# Reshaping a nanobody's interface with ClpS

The target is bacterial ClpS, the ATP-dependent Clp protease adapter protein: MCAGKKSGRSGWDLARELTGNQSGVSEKSRTRTQQPPLFRVLMHNDDYTTMEFVVEVLQKVFHKSATEANRIMLHIHHQGTGVCGTFPFEIAETRVAQVHRLARQSGFPLRCSLEEA

The starting binder is a nanobody: DVQLVESGGGLVQPGGSLRLSCAASGFTSSLNAMGWFRQAPGKEREFIGAIRLISGILYYAVSEKGRFTISRDNSKNTLYLQMNSLRPEDTAVYYCAAAISRFKPPSSESNYDYWGQGTLVTVSS

The predicted pose of the binder on its target:
């Protein structure tokens, strides 16, 4: 029995493409010195974590509305992973640690990972 | 003083799989993160993924689209890179790296203090 979860693209990547980085500016389109890199938190599907728990975590840790939390949970369930939010690296690591702590306290193997946005 | 030794590289057909290992020895209690990088001929070294050693938090490069998985042996100082659905463009020297500092994201090459010698992966049709 798949204890559901299960569970997008970063708006950062799209925004960067839409602005085109204005190549006419003197600097190249790469990591900007004035803006810290952002990290997407990805939540991964597994066969044991319940859908209800995933929704609860999305609301409690990532402050998603009930509607959005359910949408993300279903995306994770169907696609294997889903984006929970995007943050500077220290905040992103804190949120992942919080998810893992809550999951282990409830006996679930739920995992998140990070990727640079 | 930390030493890193990669192993598991070799020749593999497109679509195949390979698992790389990185054994860390020496004063490993000082390490905060370990990661994998690769460098194809004529290219800059690029980040693949990393793990925070205490928290177990994983980082992955976007370009891999879930084909690569990082894991470790909890009882050993060994980091693994599982590579699936390999393509000719994955041909590169794969490097293991380790970092002391916890103040930079593990995706930054400049964060890493120790580097292995690398292991060659060739994906050839």
């Amino acid at each position: 029995m798949c204890a559901g979860k299960k569970s997008g693209r970063s708006g950062w990547d799209l925004a960067r493409e839409l602005t085109g980085n204005q190549s006419g500016v003197s600097e190249k389109s790469r990591t900007r010195t004035q803006q810290p890199p952002l990290f997407r938190v990805l939540m991964h599907n597994d066969d044991y974590t319940t859908m209800e728990f995933v929704v609860e975590v999305l609301q409690k840790v990532f402050h998603k509305s009930a509607t959005e939390a359910n949408r993300i949970m279903l995306h994770i369930h169907h696609q294997g992973t889903g984006v929970c939010g995007t943050f500077p690296f220290e905040i992103a690591e804190t949120r992942v640690a919080q998810v893992h702590r809550l999951a282990r306290q409830s006996g679930f193997p739920l995992r998140c990972s990070l990727e640079e946005a | 003083d930390v030493q890193l030794v990669e192993s598991g590289g070799g020749l593999v057909q497109p679509g195949g799989s390979l698992r790389l290992s990185c054994a860390a020895s020496g004063f490993t209690s000082s390490l905060n993160a370990m990661g994998w990088f690769r460098q194809a001929p004529g290219k800059e070294r690029e980040f693949i993924g990393a793990i925070r050693l205490i928290s177990g938090i994983l980082y992955y490069a976007v370009s891999e689209k879930g084909r690569f998985t990082i894991s470790r042996d909890n009882s050993k100082n060994t980091l693994y890179l599982q590579m699936n659905s390999l393509r000719p463009e994955d041909t590169a020297v794969y490097y293991c790296a380790a970092a002391i500092s916890r103040f930079k994201p593990p995706s930054s090459e400049s964060n890493y203090d120790y580097w292995g010698q690398g292991t060659l992966v060739t994906v050839s049709s």

The site on ClpS combines helix residues F89, E93, V96, A97 and H100, strand residues F39, R40 and S113 to E116, and loop residue R111. The binder meets it through CDR2, CDR3 and framework residues Y60 and V62. Numbering is sequential along each chain and follows no antibody scheme.

Every structure and change in binding here comes from a computational model, not a measurement. Each candidate is built on the running best, initially the starting design.

## Y59F, P105V and S107N

Binder Y59 rests against target F39, E93 and L114 and hydrogen-bonds to E93. In CDR3, P105 contacts target F39 and F89, while S107 grazes F39 and E116. If we introduce Y59F, P105V and S107N, should we expect improvement?

No, expect no meaningful change, so the running best stays. In a shifted pose, F59 loses the hydrogen bond and trades target F39 for F89, V105 makes only faint contact, and N107 hydrogen-bonds to target E116. Gains and losses may cancel.

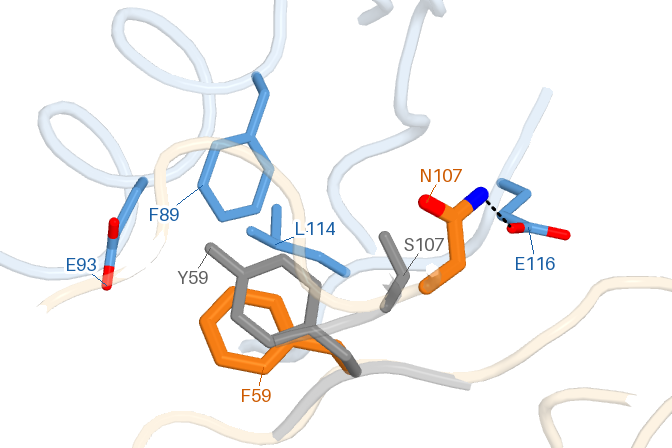
Y59F and S107N near target F89, E93, L114 and E116, with old side chains gray, new ones orange and target residues blue. Only one of the repeated predictions is pictured each time, with dashes for its possible hydrogen bonds; the text follows the consensus of the predictions, so the two can differ.

## F103Y and S107D

In CDR3, F103 brushes target F89, and S107 brushes target F39 and E116. Is the F103Y, S107D candidate a stronger or weaker binder than the running best?

Much weaker, by prediction, with no reliable bound structure. Aspartate may be repelled by target E116, though its effect cannot be separated from the tyrosine's.

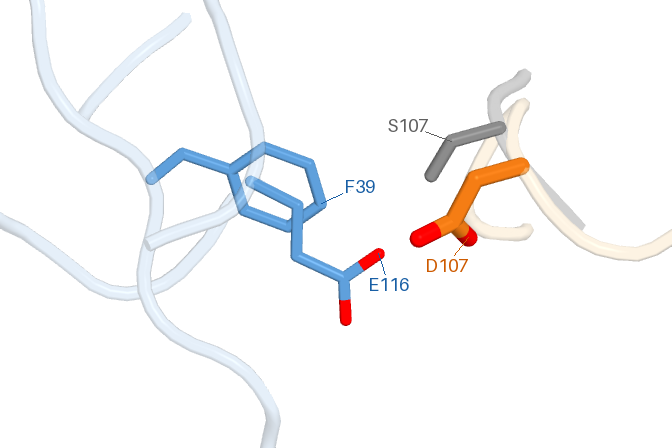
S107D on the earlier pose, beside target F39 and E116.

## R52K and I57Q

In CDR2, R52 forms a salt bridge with target E93, and I57 lies against target E93, V96 and L114. With R52K and I57Q, does the binder hold on as well as before?

No, it is predicted to hold on far less well, and its placement is uncertain. Lysine keeps the charge but may lack arginine's reach, while glutamine brings a polar group to a largely hydrophobic patch.

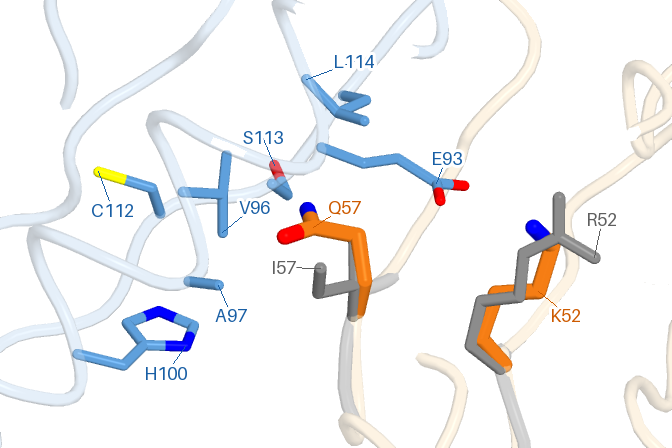
R52K and I57Q on the earlier pose, near target E93, V96 and L114.

## I57D, R102I and P105L

Binder I57 covers target E93, V96 and L114. In CDR3, R102 skims target F89, and P105 meets F39 and F89. True or false: I57D, R102I and P105L together strengthen binding.

False; predicted binding gets far weaker, and no dependable pose emerges. Burying aspartate beside target E93 is plausibly costly, although the CDR3 swaps may contribute.

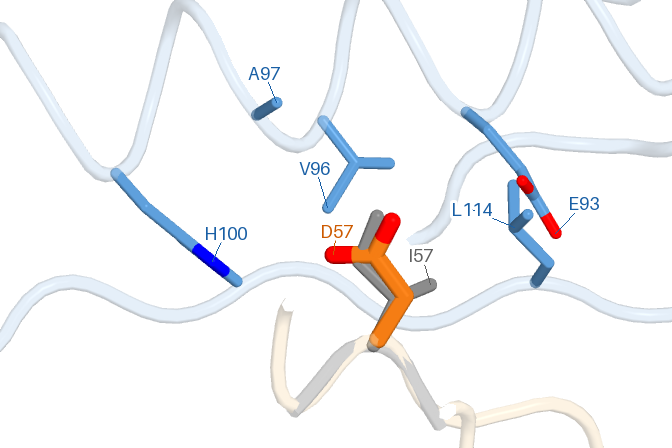
I57D on the earlier pose, near target E93, V96 and L114.

## R52H, P105R and S107R

Binder R52 pairs with target E93, P105 sits against target F39 and F89, and S107 lies at the edge of F39 and E116. Will the R52H, P105R, S107R candidate bind worse?

Yes, far worse in the model. The pose shifts, H52 has no stable partner, and R105 only grazes target P37. New salt bridges join binder R107 to target E116 and binder K104 to target E90, but apparently cannot replace the E93 bridge and the proline's packing.

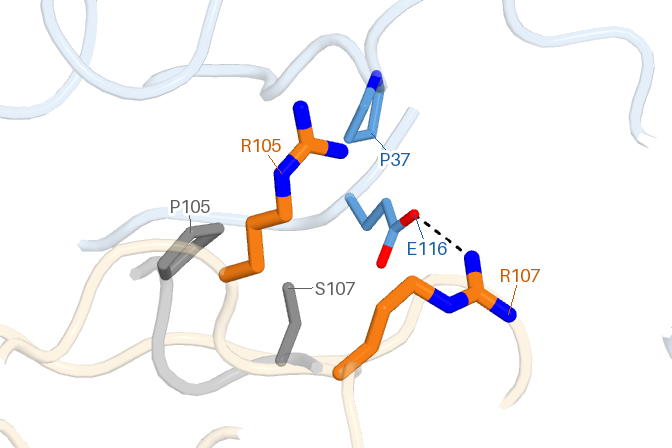
P105R and S107R beside target P37 and E116.

## I57T, L58G and P105I

Binder I57 and P105 contact the target patches around V96 and F89 respectively, while binder L58 hydrogen-bonds to target L114, backbone to backbone. Are I57T, L58G and P105I a good or bad idea for binding?

A bad idea; computed binding drops sharply, leaving no trustworthy pose. Glycine could loosen the paired backbone, and threonine offers less hydrophobic surface.

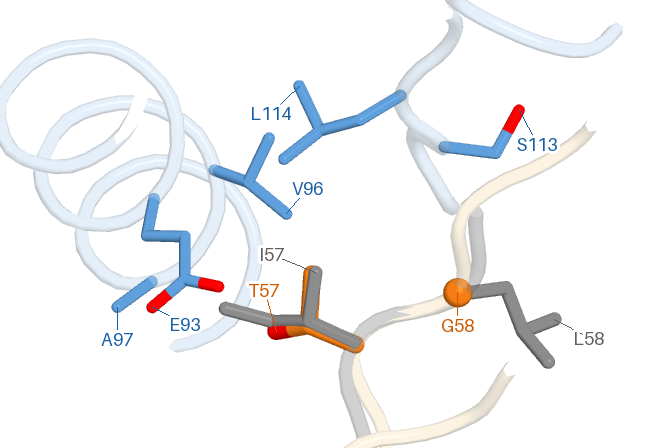
I57T and L58G on the earlier pose, near target V96, S113 and L114.

## I57Y and L58N

Binder I57 and L58 both meet target L114, through packing and backbone bonding respectively. Should we expect I57Y and L58N to improve the binder?

No, expect a steep decline. The model cannot place this candidate with confidence. Tyrosine may be too bulky here, and asparagine is less suited to an extended strand.

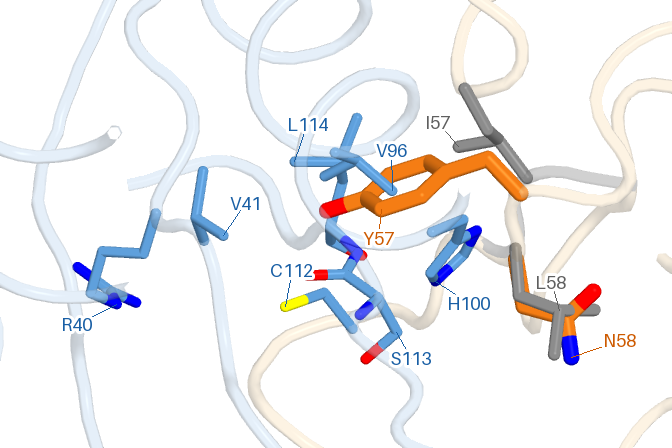
I57Y and L58N on the earlier pose, near target V96, H100 and L114.

## I57L, Y59I and R102E

Binder I57 and Y59 share target E93 and L114, with Y59 also reaching F39 and hydrogen-bonding to E93. Binder R102 grazes target F89. Is the I57L, Y59I, R102E candidate stronger or weaker than the running best?

Stronger, by prediction, and it becomes the running best. L57 adds target S113, I59 nestles against target F39, F89 and L114, and E102 has no lasting contact. As the pose shifts, binder S107 and the Y60 backbone hydrogen-bond to target E116, and binder P106 meets F89. Isoleucine may suit this hydrophobic cluster better than tyrosine, though no swap is isolated.

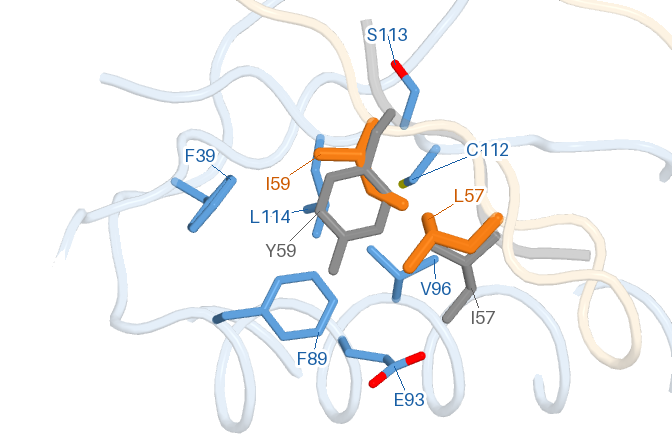
I57L and Y59I among target F39, F89, V96, S113 and L114.

## I59F, K104D and S107Y

Binder I59 contacts target F39, F89 and L114. In CDR3, K104 brushes target F89, and S107 hydrogen-bonds to target E116. Does the binder hold on as well with I59F, K104D and S107Y?

No, its modelled grip is far weaker, with no convincing pose. The added rings may crowd the interface, or the charge reversal may be unwelcome near this acidic surface.

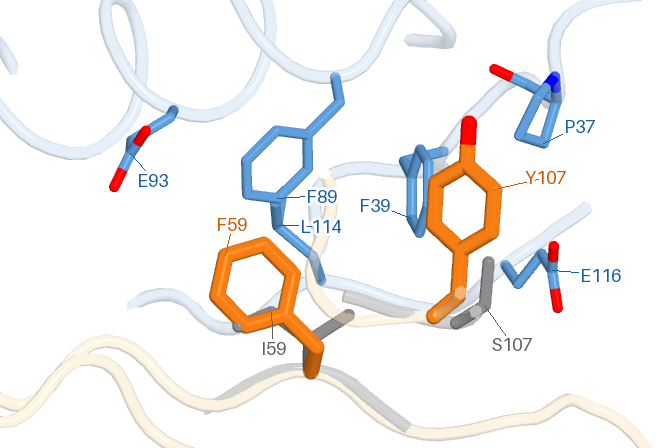
I59F and S107Y on the earlier pose, near target F39, F89, L114 and E116.

## L57I and I59Y

Binder L57 touches target E93, V96, S113 and L114, while I59 touches target F39, F89 and L114. True or false: the reversions L57I and I59Y strengthen binding.

False; predicted binding weakens. Y59 regains its hydrogen bond to target E93, but in the shifted pose I57 loses target S113 and binder Y60 loses its backbone bond to E116. This suggests that R102E alone does not account for the earlier gain.

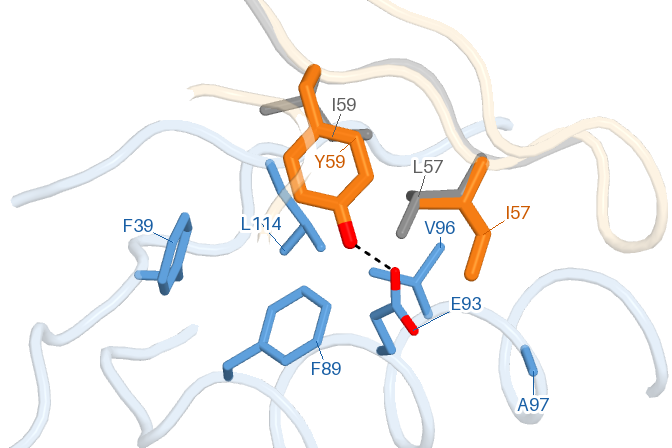
L57I and I59Y near target F39, F89, E93, V96 and L114.

## I59Y and E109L

Binder I59 sits among target F39, F89 and L114, whereas E109 in CDR3 has no regular target partner. Is the I59Y, E109L candidate going to bind worse?

Yes, it is predicted to bind much worse. The pose shifts: Y59 hydrogen-bonds to target E93 but loses F39, and binder L57 loses target S113. Tyrosine again seems a poorer fit, although L109, still without steady contact, could act indirectly through its loop.

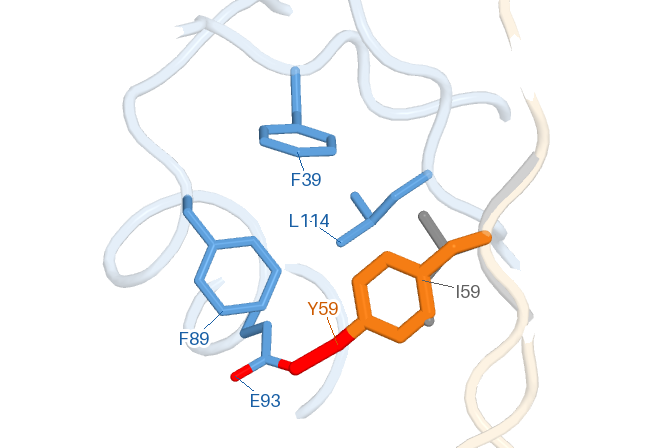
I59Y beside target F39, F89, E93 and L114.

## L57F, L58N and S107L

Binder L57 lies between target V96 and L114, L58 bonds to the L114 backbone, and S107 bonds to target E116. How about L57F, L58N and S107L: good idea or bad?

Bad; expected binding falls steeply, and the pose is unresolved. An aromatic at 57 again fares poorly alongside N58, so crowding and a disturbed strand both remain possible causes.

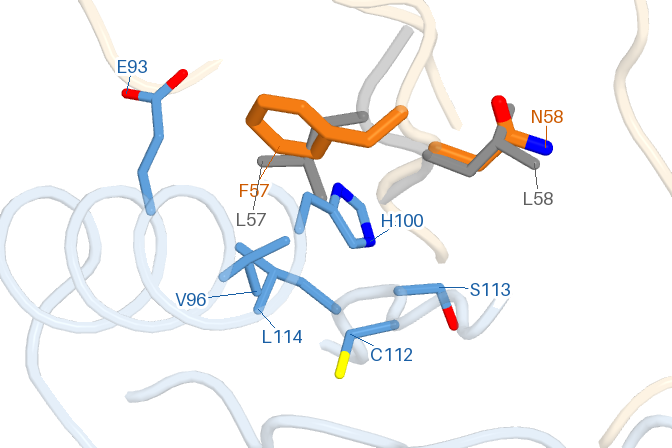
L57F and L58N on the earlier pose, near target V96, H100 and L114.

## R52W and L57D

Binder R52 makes the salt bridge to target E93, and L57 covers target E93, V96, S113 and L114. If we introduce R52W and L57D, should the binder improve?

No, expect a large decline, with no credible pose. Removing E93's positive partner while placing a negative charge nearby probably turns attraction into repulsion.

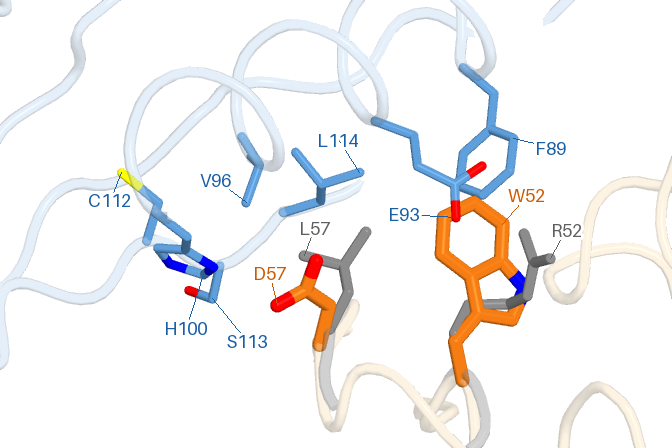
R52W and L57D on the earlier pose, near target F89, E93, V96 and L114.

## L57I and S107V

Binder L57 spans target E93, V96, S113 and L114, and S107 hydrogen-bonds to target E116. Do L57I and S107V make a stronger or weaker binder than the running best?

Stronger, the model predicts, and both swaps carry forward. In a different pose, I57 fits against target V96, A97 and L114, while V107 gives up the hydrogen bond and leans on target F39. Hydrophobic packing may outweigh the lost bond, though neither swap is tested alone.

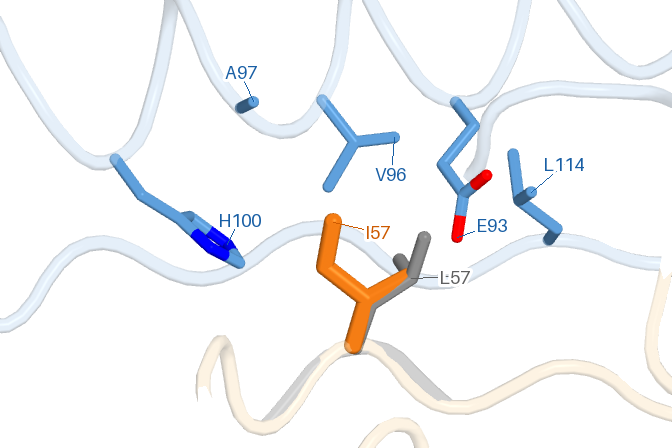
L57I near target E93, V96, A97, H100 and L114.

## G56E and E102R

Neither G56 in CDR2 nor E102 in CDR3 consistently touches the target. With G56E and E102R, does the binder still hold on as well?

Yes, and even better by prediction, so this becomes the running best. The pose shifts, E56 just reaches target R111, and R102 has no stable contact. Attraction between E56 and R111 may help, but such sparse contacts do not explain the gain.

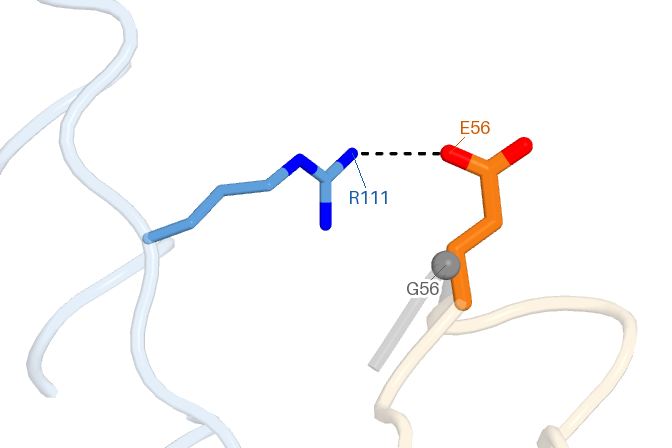
G56E beside target R111.

## The overall best and what ClpS wants

The last candidate is the overall best, with far better predicted binding than the start. Its net swaps are G56E, Y59I and S107V: DVQLVESGGGLVQPGGSLRLSCAASGFTSSLNAMGWFRQAPGKEREFIGAIRLISEILIYAVSEKGRFTISRDNSKNTLYLQMNSLRPEDTAVYYCAAAISRFKPPVSESNYDYWGQGTLVTVSS

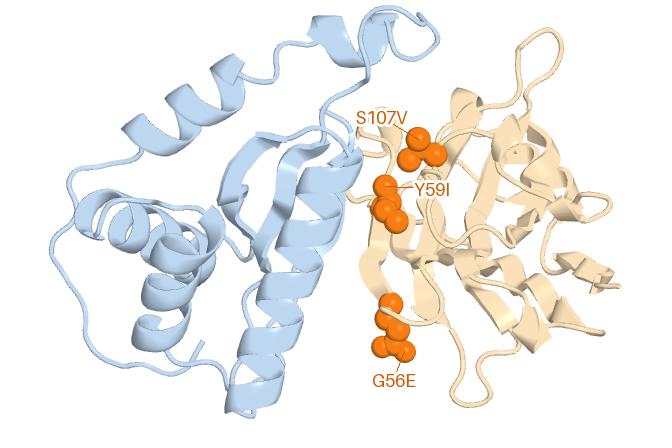
The final complex, with the target pale blue, the binder pale orange and side chains that differ from the start as orange spheres.

The predictions favor a binder whose backbone pairs with the target strand, L58 with L114 and Y60 with L114 and E116, while binder V62 rests on target E115. Beside this pairing, they favor arginine at 52 for target E93, isoleucine or leucine at 57 for target V96 and L114, and isoleucine at 59 for target F39, F89 and L114. In CDR3, compact nonpolar residues complete the modelled interface, with P105 and P106 on target F89 and V107 on target F39. Glutamate at 56 is compatible, though its role is uncertain.

The predictions disfavor candidates that replace R52 or L58, put polar, charged or aromatic side chains at 57, or return an aromatic to 59. New salt bridges at the rim do not appear to make up for lost central contacts. Because every candidate combines swaps, these preferences are inferences from patterns across the series.